An exposed β-strand edge next to a helical surface poses two chemical problems. A binder has to replace the water around the strand's backbone with well-aligned hydrogen bonds, and it has to fit side chains against the neighboring helices. Here the site belongs to 2-dehydropantoate 2-reductase from Bacillales, and the design is a 64-residue minibinder. Every structure and binding outcome below is computed rather than measured.

Target sequence: MNVSVIGGGAIGLLYAARLAMSGNRVQVWTRTEDQALALQAKGIVLLERHVSAVVHVEARTALTAESLGAKTMDSDLILLTVKQPHINEDLMMLLQHIAKPGTMVLCLQNGIGHMDKLRSRLPQLSFAAAVTTEGALREDSCTVNHTGHGELWIEKMGETHIPSGMAENLAIKQKMFVQHLESAGIKAFLSNEMNNRIYQKLLINSVINPLTALYGVKNGELPSDPLRRSLMFAVYKESSLILAAAGLAGDTDHWERVLAVCASTADNESSMLRDVRAGRRTEIDWINGGISALASEHEMAAPLNDSVTALINALST

Starting binder: MRVELLFESGDIIIFTVNDDGSKELEIRGYPETREQAEELERLHREGRLDMRIFYRLFRRMIWN

Modelled complex:
Amino acid sequence: MNVSVIGGGAIGLLYAARLAMSGNRVQVWTRTEDQALALQAKGIVLLERHVSAVVHVEARTALTAESLGAKTMDSDLILLTVKQPHINEDLMMLLQHIAKPGTMVLCLQNGIGHMDKLRSRLPQLSFAAAVTTEGALREDSCTVNHTGHGELWIEKMGETHIPSGMAENLAIKQKMFVQHLESAGIKAFLSNEMNNRIYQKLLINSVINPLTALYGVKNGELPSDPLRRSLMFAVYKESSLILAAAGLAGDTDHWERVLAVCASTADNESSMLRDVRAGRRTEIDWINGGISALASEHEMAAPLNDSVTALINALST
Amino acid sequence: MRVELLFESGDIIIFTVNDDGSKELEIRGYPETREQAEELERLHREGRLDMRIFYRLFRRMIWN
Repeated sequence: MNVSVIGGGAIGLLYAARLAMSGNRVQVWTRTEDQALALQAKGIVLLERHVSAVVHVEARTALTAESLGAKTMDSDLILLTVKQPHINEDLMMLLQHIAKPGTMVLCLQNGIGHMDKLRSRLPQLSFAAAVTTEGALREDSCTVNHTGHGELWIEKMGETHIPSGMAENLAIKQKMFVQHLESAGIKAFLSNEMNNRIYQKLLINSVINPLTALYGVKNGELPSDPLRRSLMFAVYKESSLILAAAGLAGDTDHWERVLAVCASTADNESSMLRDVRAGRRTEIDWINGGISALASEHEMAAPLNDSVTALINALST
Repeated sequence: MRVELLFESGDIIIFTVNDDGSKELEIRGYPETREQAEELERLHREGRLDMRIFYRLFRRMIWN
């Protein structure tokens, strides 16, 4: 199977290495030429618990006209792993260039708002939302540390909104893609309830990510202080009410899940804290900003989500 | 396509599928990978080793 991985972040490198090792042809598309050259020379270094692997893959940068003009692989599957700020017009052009009829694009972004943008701009392509719970840390431009085993949940595509003659093939292709992912050691599942999974992850991230980034603390240190824990609950309460109005199921204790994630990842920096420390643009506009947009759609206020969005954005000025 | 596995024991296993379809297997050290290494060498001699079989034999060992 021909797989294009767009993005050289932790999840992109992890999945690219796993899929290449299992016998797929993998091409990685990076934002910078320096990373593409490093991957071409060194391969992906995948650090697992008891072994390290060096996996040689094809790599190209997405940012040059020469890369877009060069002979490219027609992709069966595209893993879109870039962060939300990088879903721009250049990315739309890349997707058009490397896709073919029947290509599926798995969208692994945190947050919300990108799926409607992608589907509106490229209505001829098949986009499936995906949620990963894999723990991975990129240690340098070629090195990924697989810090926690997780799952990949993929939106089960319906038969509606699919071109005539492609509907039956898309369902078969999606099952085939899941089988290839499983052969690569990726625990992959199709879900009819993908919005609920997206909102559950969004709720958790809306509490943990901005507050760890603002306080400069690891995930486990966030709830250990009573004042920080009180603020966590205030943000949680606002976010959960808005997400419930948008369709999040209310039959589970989501607050206990927030605390459980803090405990199970206690020694980790959140991805947003890492972005702030590196001077990178965060995903706050698509996490807490996404919840603020949902609040507006449901005629609800989101003052805490608005405030953490403004506070985080002000850190990079 | 080239994959290099470095184990905690210091054992090294390298499998290469060249552009012309030729395959190279290199194994250095032992004994924590001995059963897998012997199976890999057998499959390679028989011309039956590919990247999928290579990965499948080490999948559980890599993550256990």

The binder's first strand pairs with target H50 through H56, while its second helix lies across target R18, M21, S22 and A184. Each step modifies the incumbent, the best design so far, and all substitutions are in the binder.

## Step 1: L5I, Y55F, R59H

Consider L5I, Y55F and R59H, which together worsen predicted binding. In the incumbent, binder L5 rests on target A53, and binder R59 grazes target E182, S183 and G185. Binder Y55 lies against target M21, S22 and A184, hydrogen-bonding to the A184 backbone. The variant cannot be placed reliably. Losing the tyrosine hydroxyl is one plausible cause.

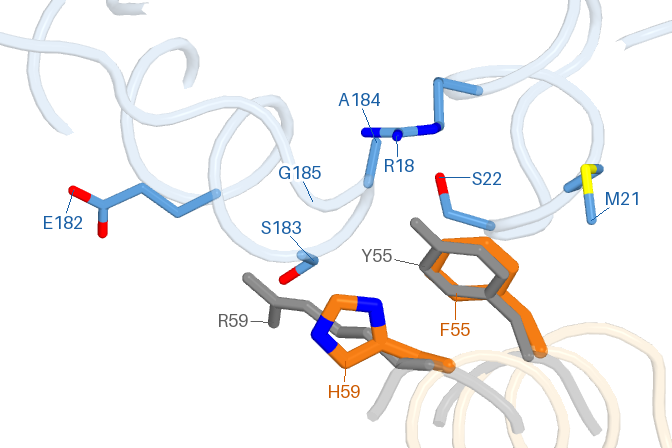
Y55F and R59H near target M21, S22 and E182 to G185, with old side chains gray, new ones orange and target residues blue. Only one of the repeated predictions is pictured each time, with dashes for its possible hydrogen bonds; some don't hold up in repeat predictions, and the text doesn't count them.

## Step 2: L6K, Y55H, N64D

The model says L6K, Y55H and N64D greatly weaken the interface. Binder L6 pairs with the backbone of target S52, while binder N64 has no stable contact. No dependable binding mode emerges, though the shorter histidine might fall short of target A184.

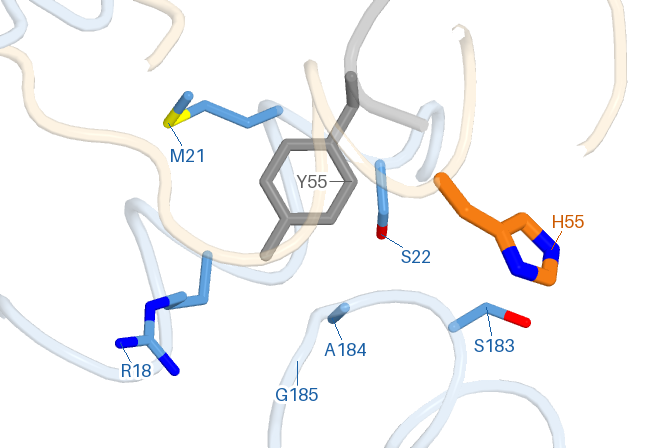
Y55H, overlaid on the incumbent's pose, near target M21, S22 and A184.

## Step 3: E8D, Y55R

For E8D with Y55R, the predicted verdict is destabilizing. Binder E8 originally leans on target H50, but the variant's contacts are uncertain. A flexible, charged arginine is probably a poor stand-in for a ring against target M21 and A184.

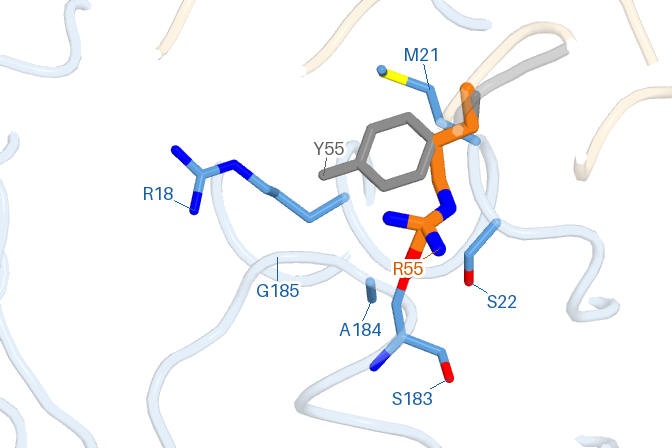
Y55R near target R18, M21, S22 and A184.

## Step 4: R2F, L5Q

Consider R2F and L5Q, which make predicted binding far worse. Binder R2 pairs with and rests against target H56, and binder L5 covers target A53. The variant finds no convincing placement, perhaps because glutamine's amide is costly to bury. The starting design remains the incumbent.

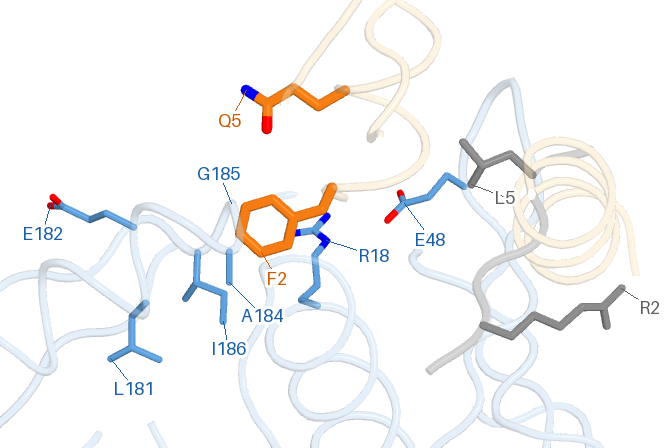
R2F and L5Q, overlaid on the incumbent's pose, with target R18, E48 and A184.

## Step 5: S9G, M51F, I62Y

The model says S9G, M51F and I62Y strengthen the interface, so all three carry forward. Binder Y62 keeps isoleucine's contact with target V51 and also reaches H50. Binder position 51 trades packing on target G23 for light contact with M21 and G23, while binder loop position 9 stays uninvolved. Binder R59 now settles against target G185. The broader ring at 62 may help, but its contribution is not isolated.

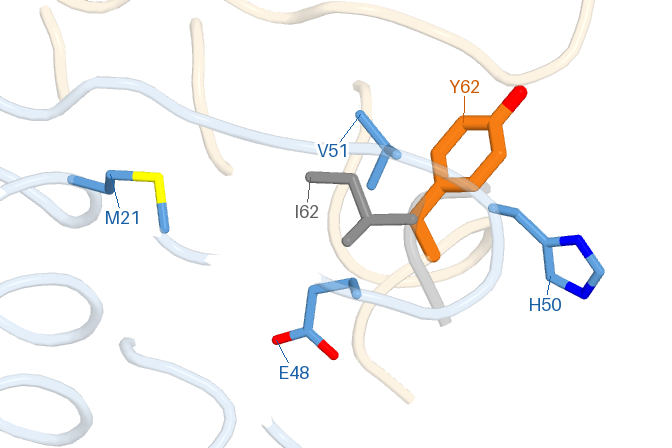
I62Y near target E48, H50 and V51.

## Step 6: Q36F, H44F

For Q36F with H44F, the computed verdict is stabilizing, and both join the incumbent. These positions in the binder's first helix have no lasting target contact before or after. Elsewhere, binder E4 gains a hydrogen bond to target H56, and binder F58 meets target M21 and V51. The benefit is presumably indirect, perhaps through the binder's own packing.

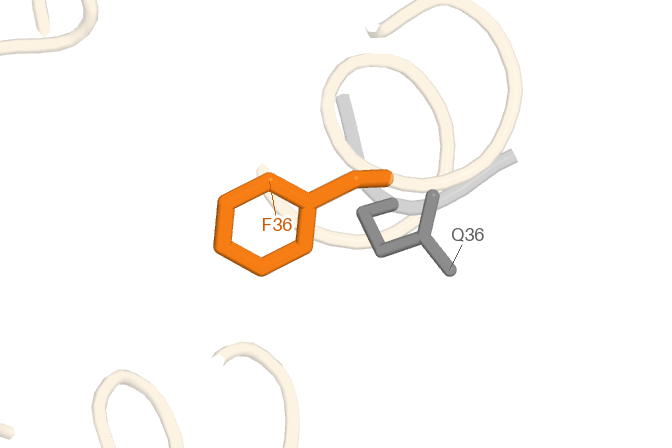
Q36F, with no target residue near enough to show.

## Step 7: E4G, L6S, E8L

Consider E4G, L6S and E8L, which sharply worsen modelled binding. All three keep their backbone hydrogen bonds, and binder L8 still touches target H50. However, binder position 4 loses its packing on target V54 and its bond to H56, and binder position 6 stops packing against target S52. A new backbone bond from binder Y62 to target R49 does not compensate. Strand pairing seems to need side-chain support, and glycine may also loosen the strand.

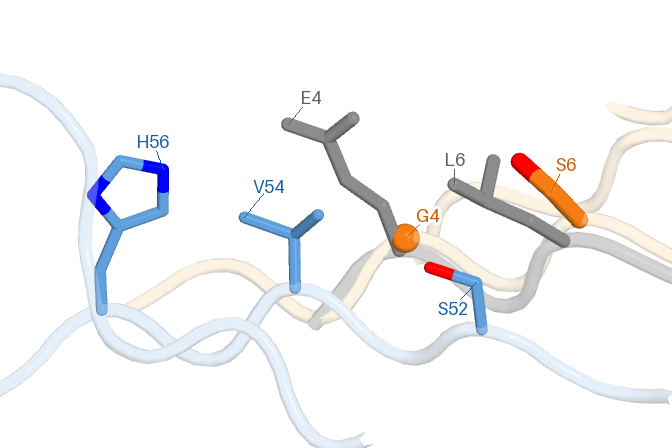
E4G and L6S opposite target S52, V54 and H56.

## Step 8: I14T, F58L

The model says I14T and F58L strengthen the interface, and both are kept. Position 14, on the binder's second strand, makes no steady target contact. Binder F58 had covered target M21 and V51, whereas leucine only brushes V51. Binder W63 now reaches that valine, although binder E4 slips off target V54. A smaller residue at 58 may let the helix seat differently.

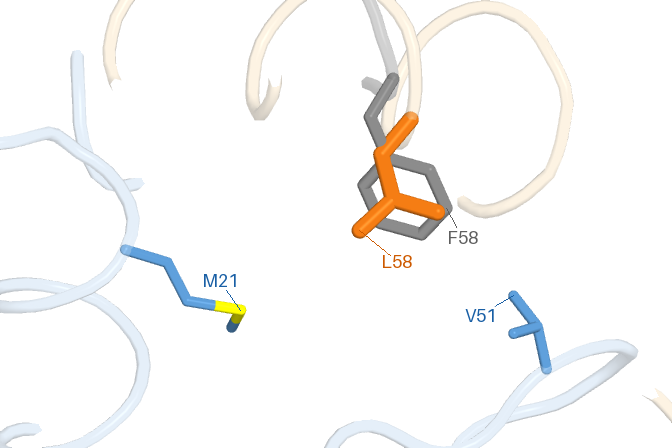
F58L beside target M21 and V51.

## Step 9: L5F, Y55W

For L5F with Y55W, the predicted verdict is strongly destabilizing. Binder L5 fits against target V51 and A53, and binder Y55 against target M21, S22 and A184. Enlarging both leaves no trustworthy pose, possibly through crowding.

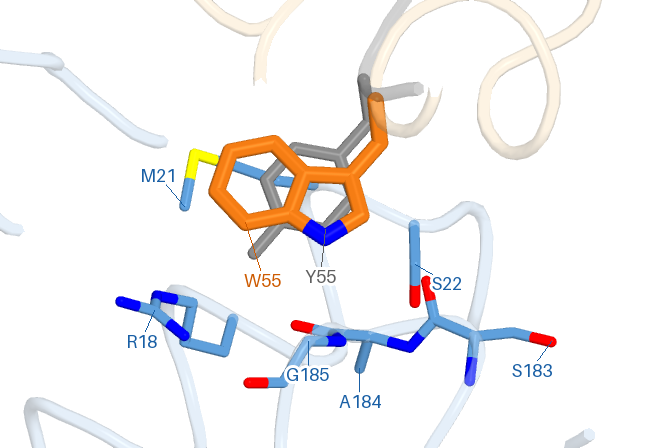
Y55W near target M21, S22 and A184.

## Step 10: R52T, Y55W

Consider R52T and Y55W, which are expected to worsen binding greatly. Binder position 52 skims target S22 either way. Binder W55 keeps tyrosine's packing partners and adds target R18, but its hydrogen bond moves from the backbone of target A184 to that of S183. The ring's fit may matter more than its area, though R52T could also contribute.

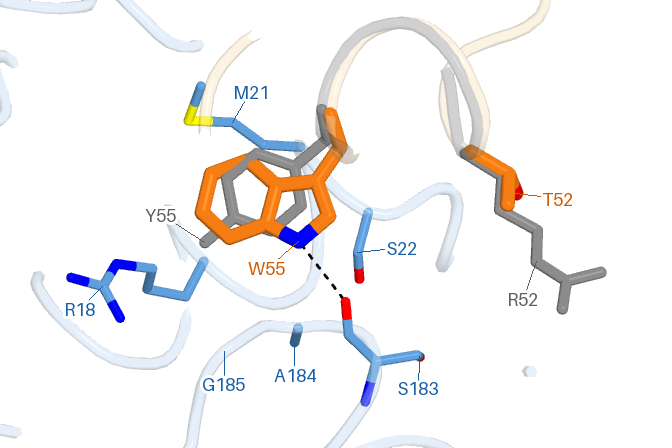
Y55W and R52T near target R18, S22, S183 and A184.

## Step 11: Y55Q, N64E

The model says Y55Q and N64E weaken the interface. Binder Q55 retains tyrosine's partners, including the bond to target A184, and binder position 64 stays free. Binder V3 and W63 even gain contacts with target V55 and R18, respectively. The contacts do not explain the loss, but glutamine may bury this surface less well than a ring.

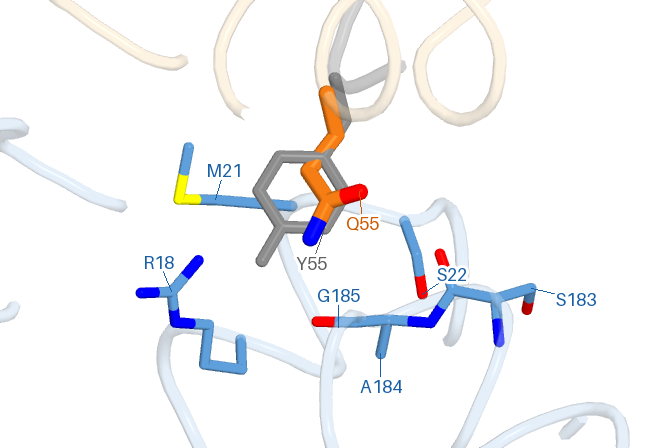
Y55Q near target M21, S22 and A184.

## Step 12: R2K, F51R

For R2K with F51R, the computed verdict is heavily destabilizing. Binder K2 preserves the contacts with target H56. Binder R51 replaces phenylalanine's light touch with packing on target G23 and hydrogen bonds to the A20 and G23 backbones, while binder M1 loses target A20. The new bonds may not repay the cost of stripping water from arginine.

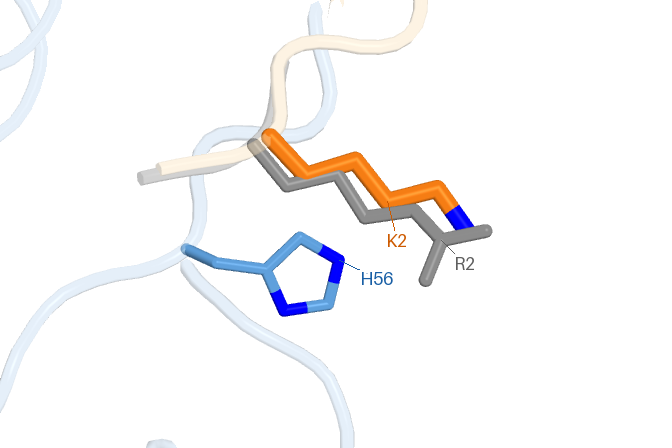
R2K beside target H56.

## Step 13: E8D, R52I

Consider E8D and R52I, which worsen predicted binding. Binder D8 keeps glutamate's packing on target H50 and adds hydrogen bonds to its backbone. Binder I52 still grazes target S22 and now also G23. These contacts offer no clear reason for the decline.

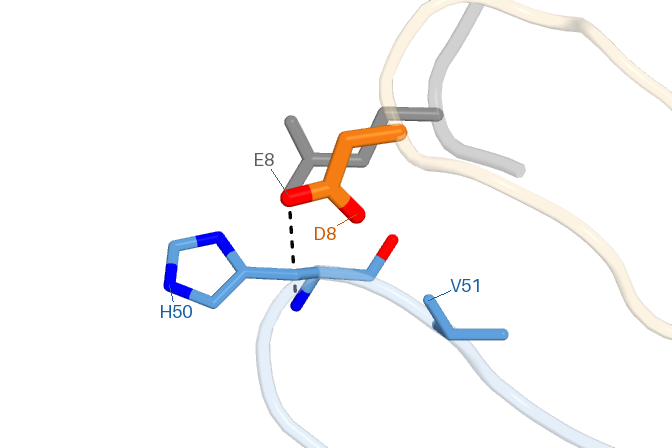
E8D beside target H50 and V51.

## Step 14: E4T, L6M

The model says E4T and L6M leave the interface about as strong, so the incumbent stays. Both preserve backbone pairing, while binder M6 gains target V54 and binder V3 gains target V55. Threonine's preference for strands may explain why it is tolerated.

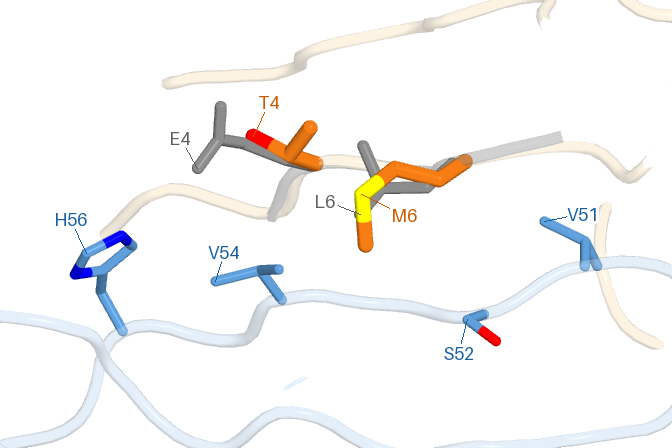
L6M and E4T opposite target S52, V54 and H56.

## Step 15: L6Y, N64D

For L6Y with N64D, the predicted verdict is stabilizing, and both carry forward. Binder Y6 keeps the backbone bond to target S52 and extends onto V54, which binder E4 also regains. Binder D64 remains without a steady partner. Better coverage of the valine is a reasonable explanation, although the substitutions are not tested separately.

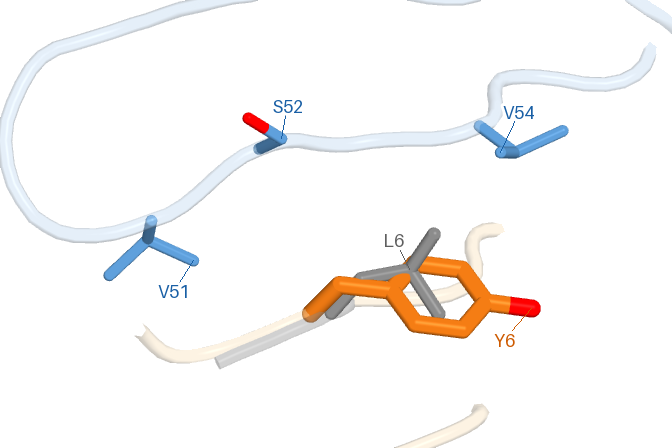
L6Y opposite target V51, S52 and V54.

## Step 16: E4G, Y6F

Consider E4G and Y6F, which worsen modelled binding. Binder F6 retains tyrosine's contacts, and binder Y55 gains a hydrogen bond to target R18. Binder G4 again gives up packing on target V54 and the bond to H56. That echoes step 7 and makes glycine the likelier cause.

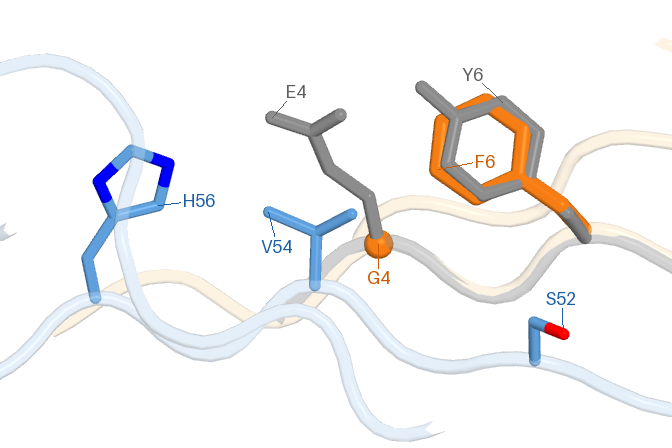
Y6F and E4G opposite target S52, V54 and H56.

## What the target wants

The best design comes from step 15 and carries L6Y, S9G, I14T, Q36F, H44F, M51F, F58L, I62Y and N64D. Its interface is confidently modelled, and it is predicted to bind far better than the start.

Final binder: MRVELYFEGGDIITFTVNDDGSKELEIRGYPETREFAEELERLFREGRLDFRIFYRLLRRMYWD

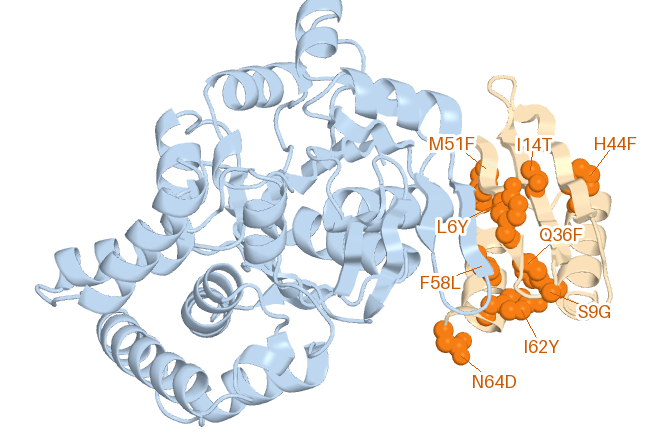
The final complex, with the target pale blue, the binder pale orange and side chains that differ from the start as orange spheres.

The predictions favor a binder whose positions 2, 4, 6 and 8 pair with the backbone of target H56, V54, S52 and H50. Binder E4 and Y6 supply side chains long enough to cover target V54. On the strand's other face, nonpolar binder V3, L5 and F7 cover target M21, V51, A53 and V55.

On the binder's helix, they favor tyrosine at 55, which combines ring packing with a hydrogen bond to the target A184 backbone. They also favor leucine at 58 with aromatic Y62 and W63 around target V51.

The predictions disfavor glycine at binder position 4, arginine at 51, aspartate at 8, and every tested replacement of L5 or Y55. Each of these comes bundled with other substitutions, so individual blame remains an inference. Extra hydrogen bonds alone are no guarantee of better predicted binding.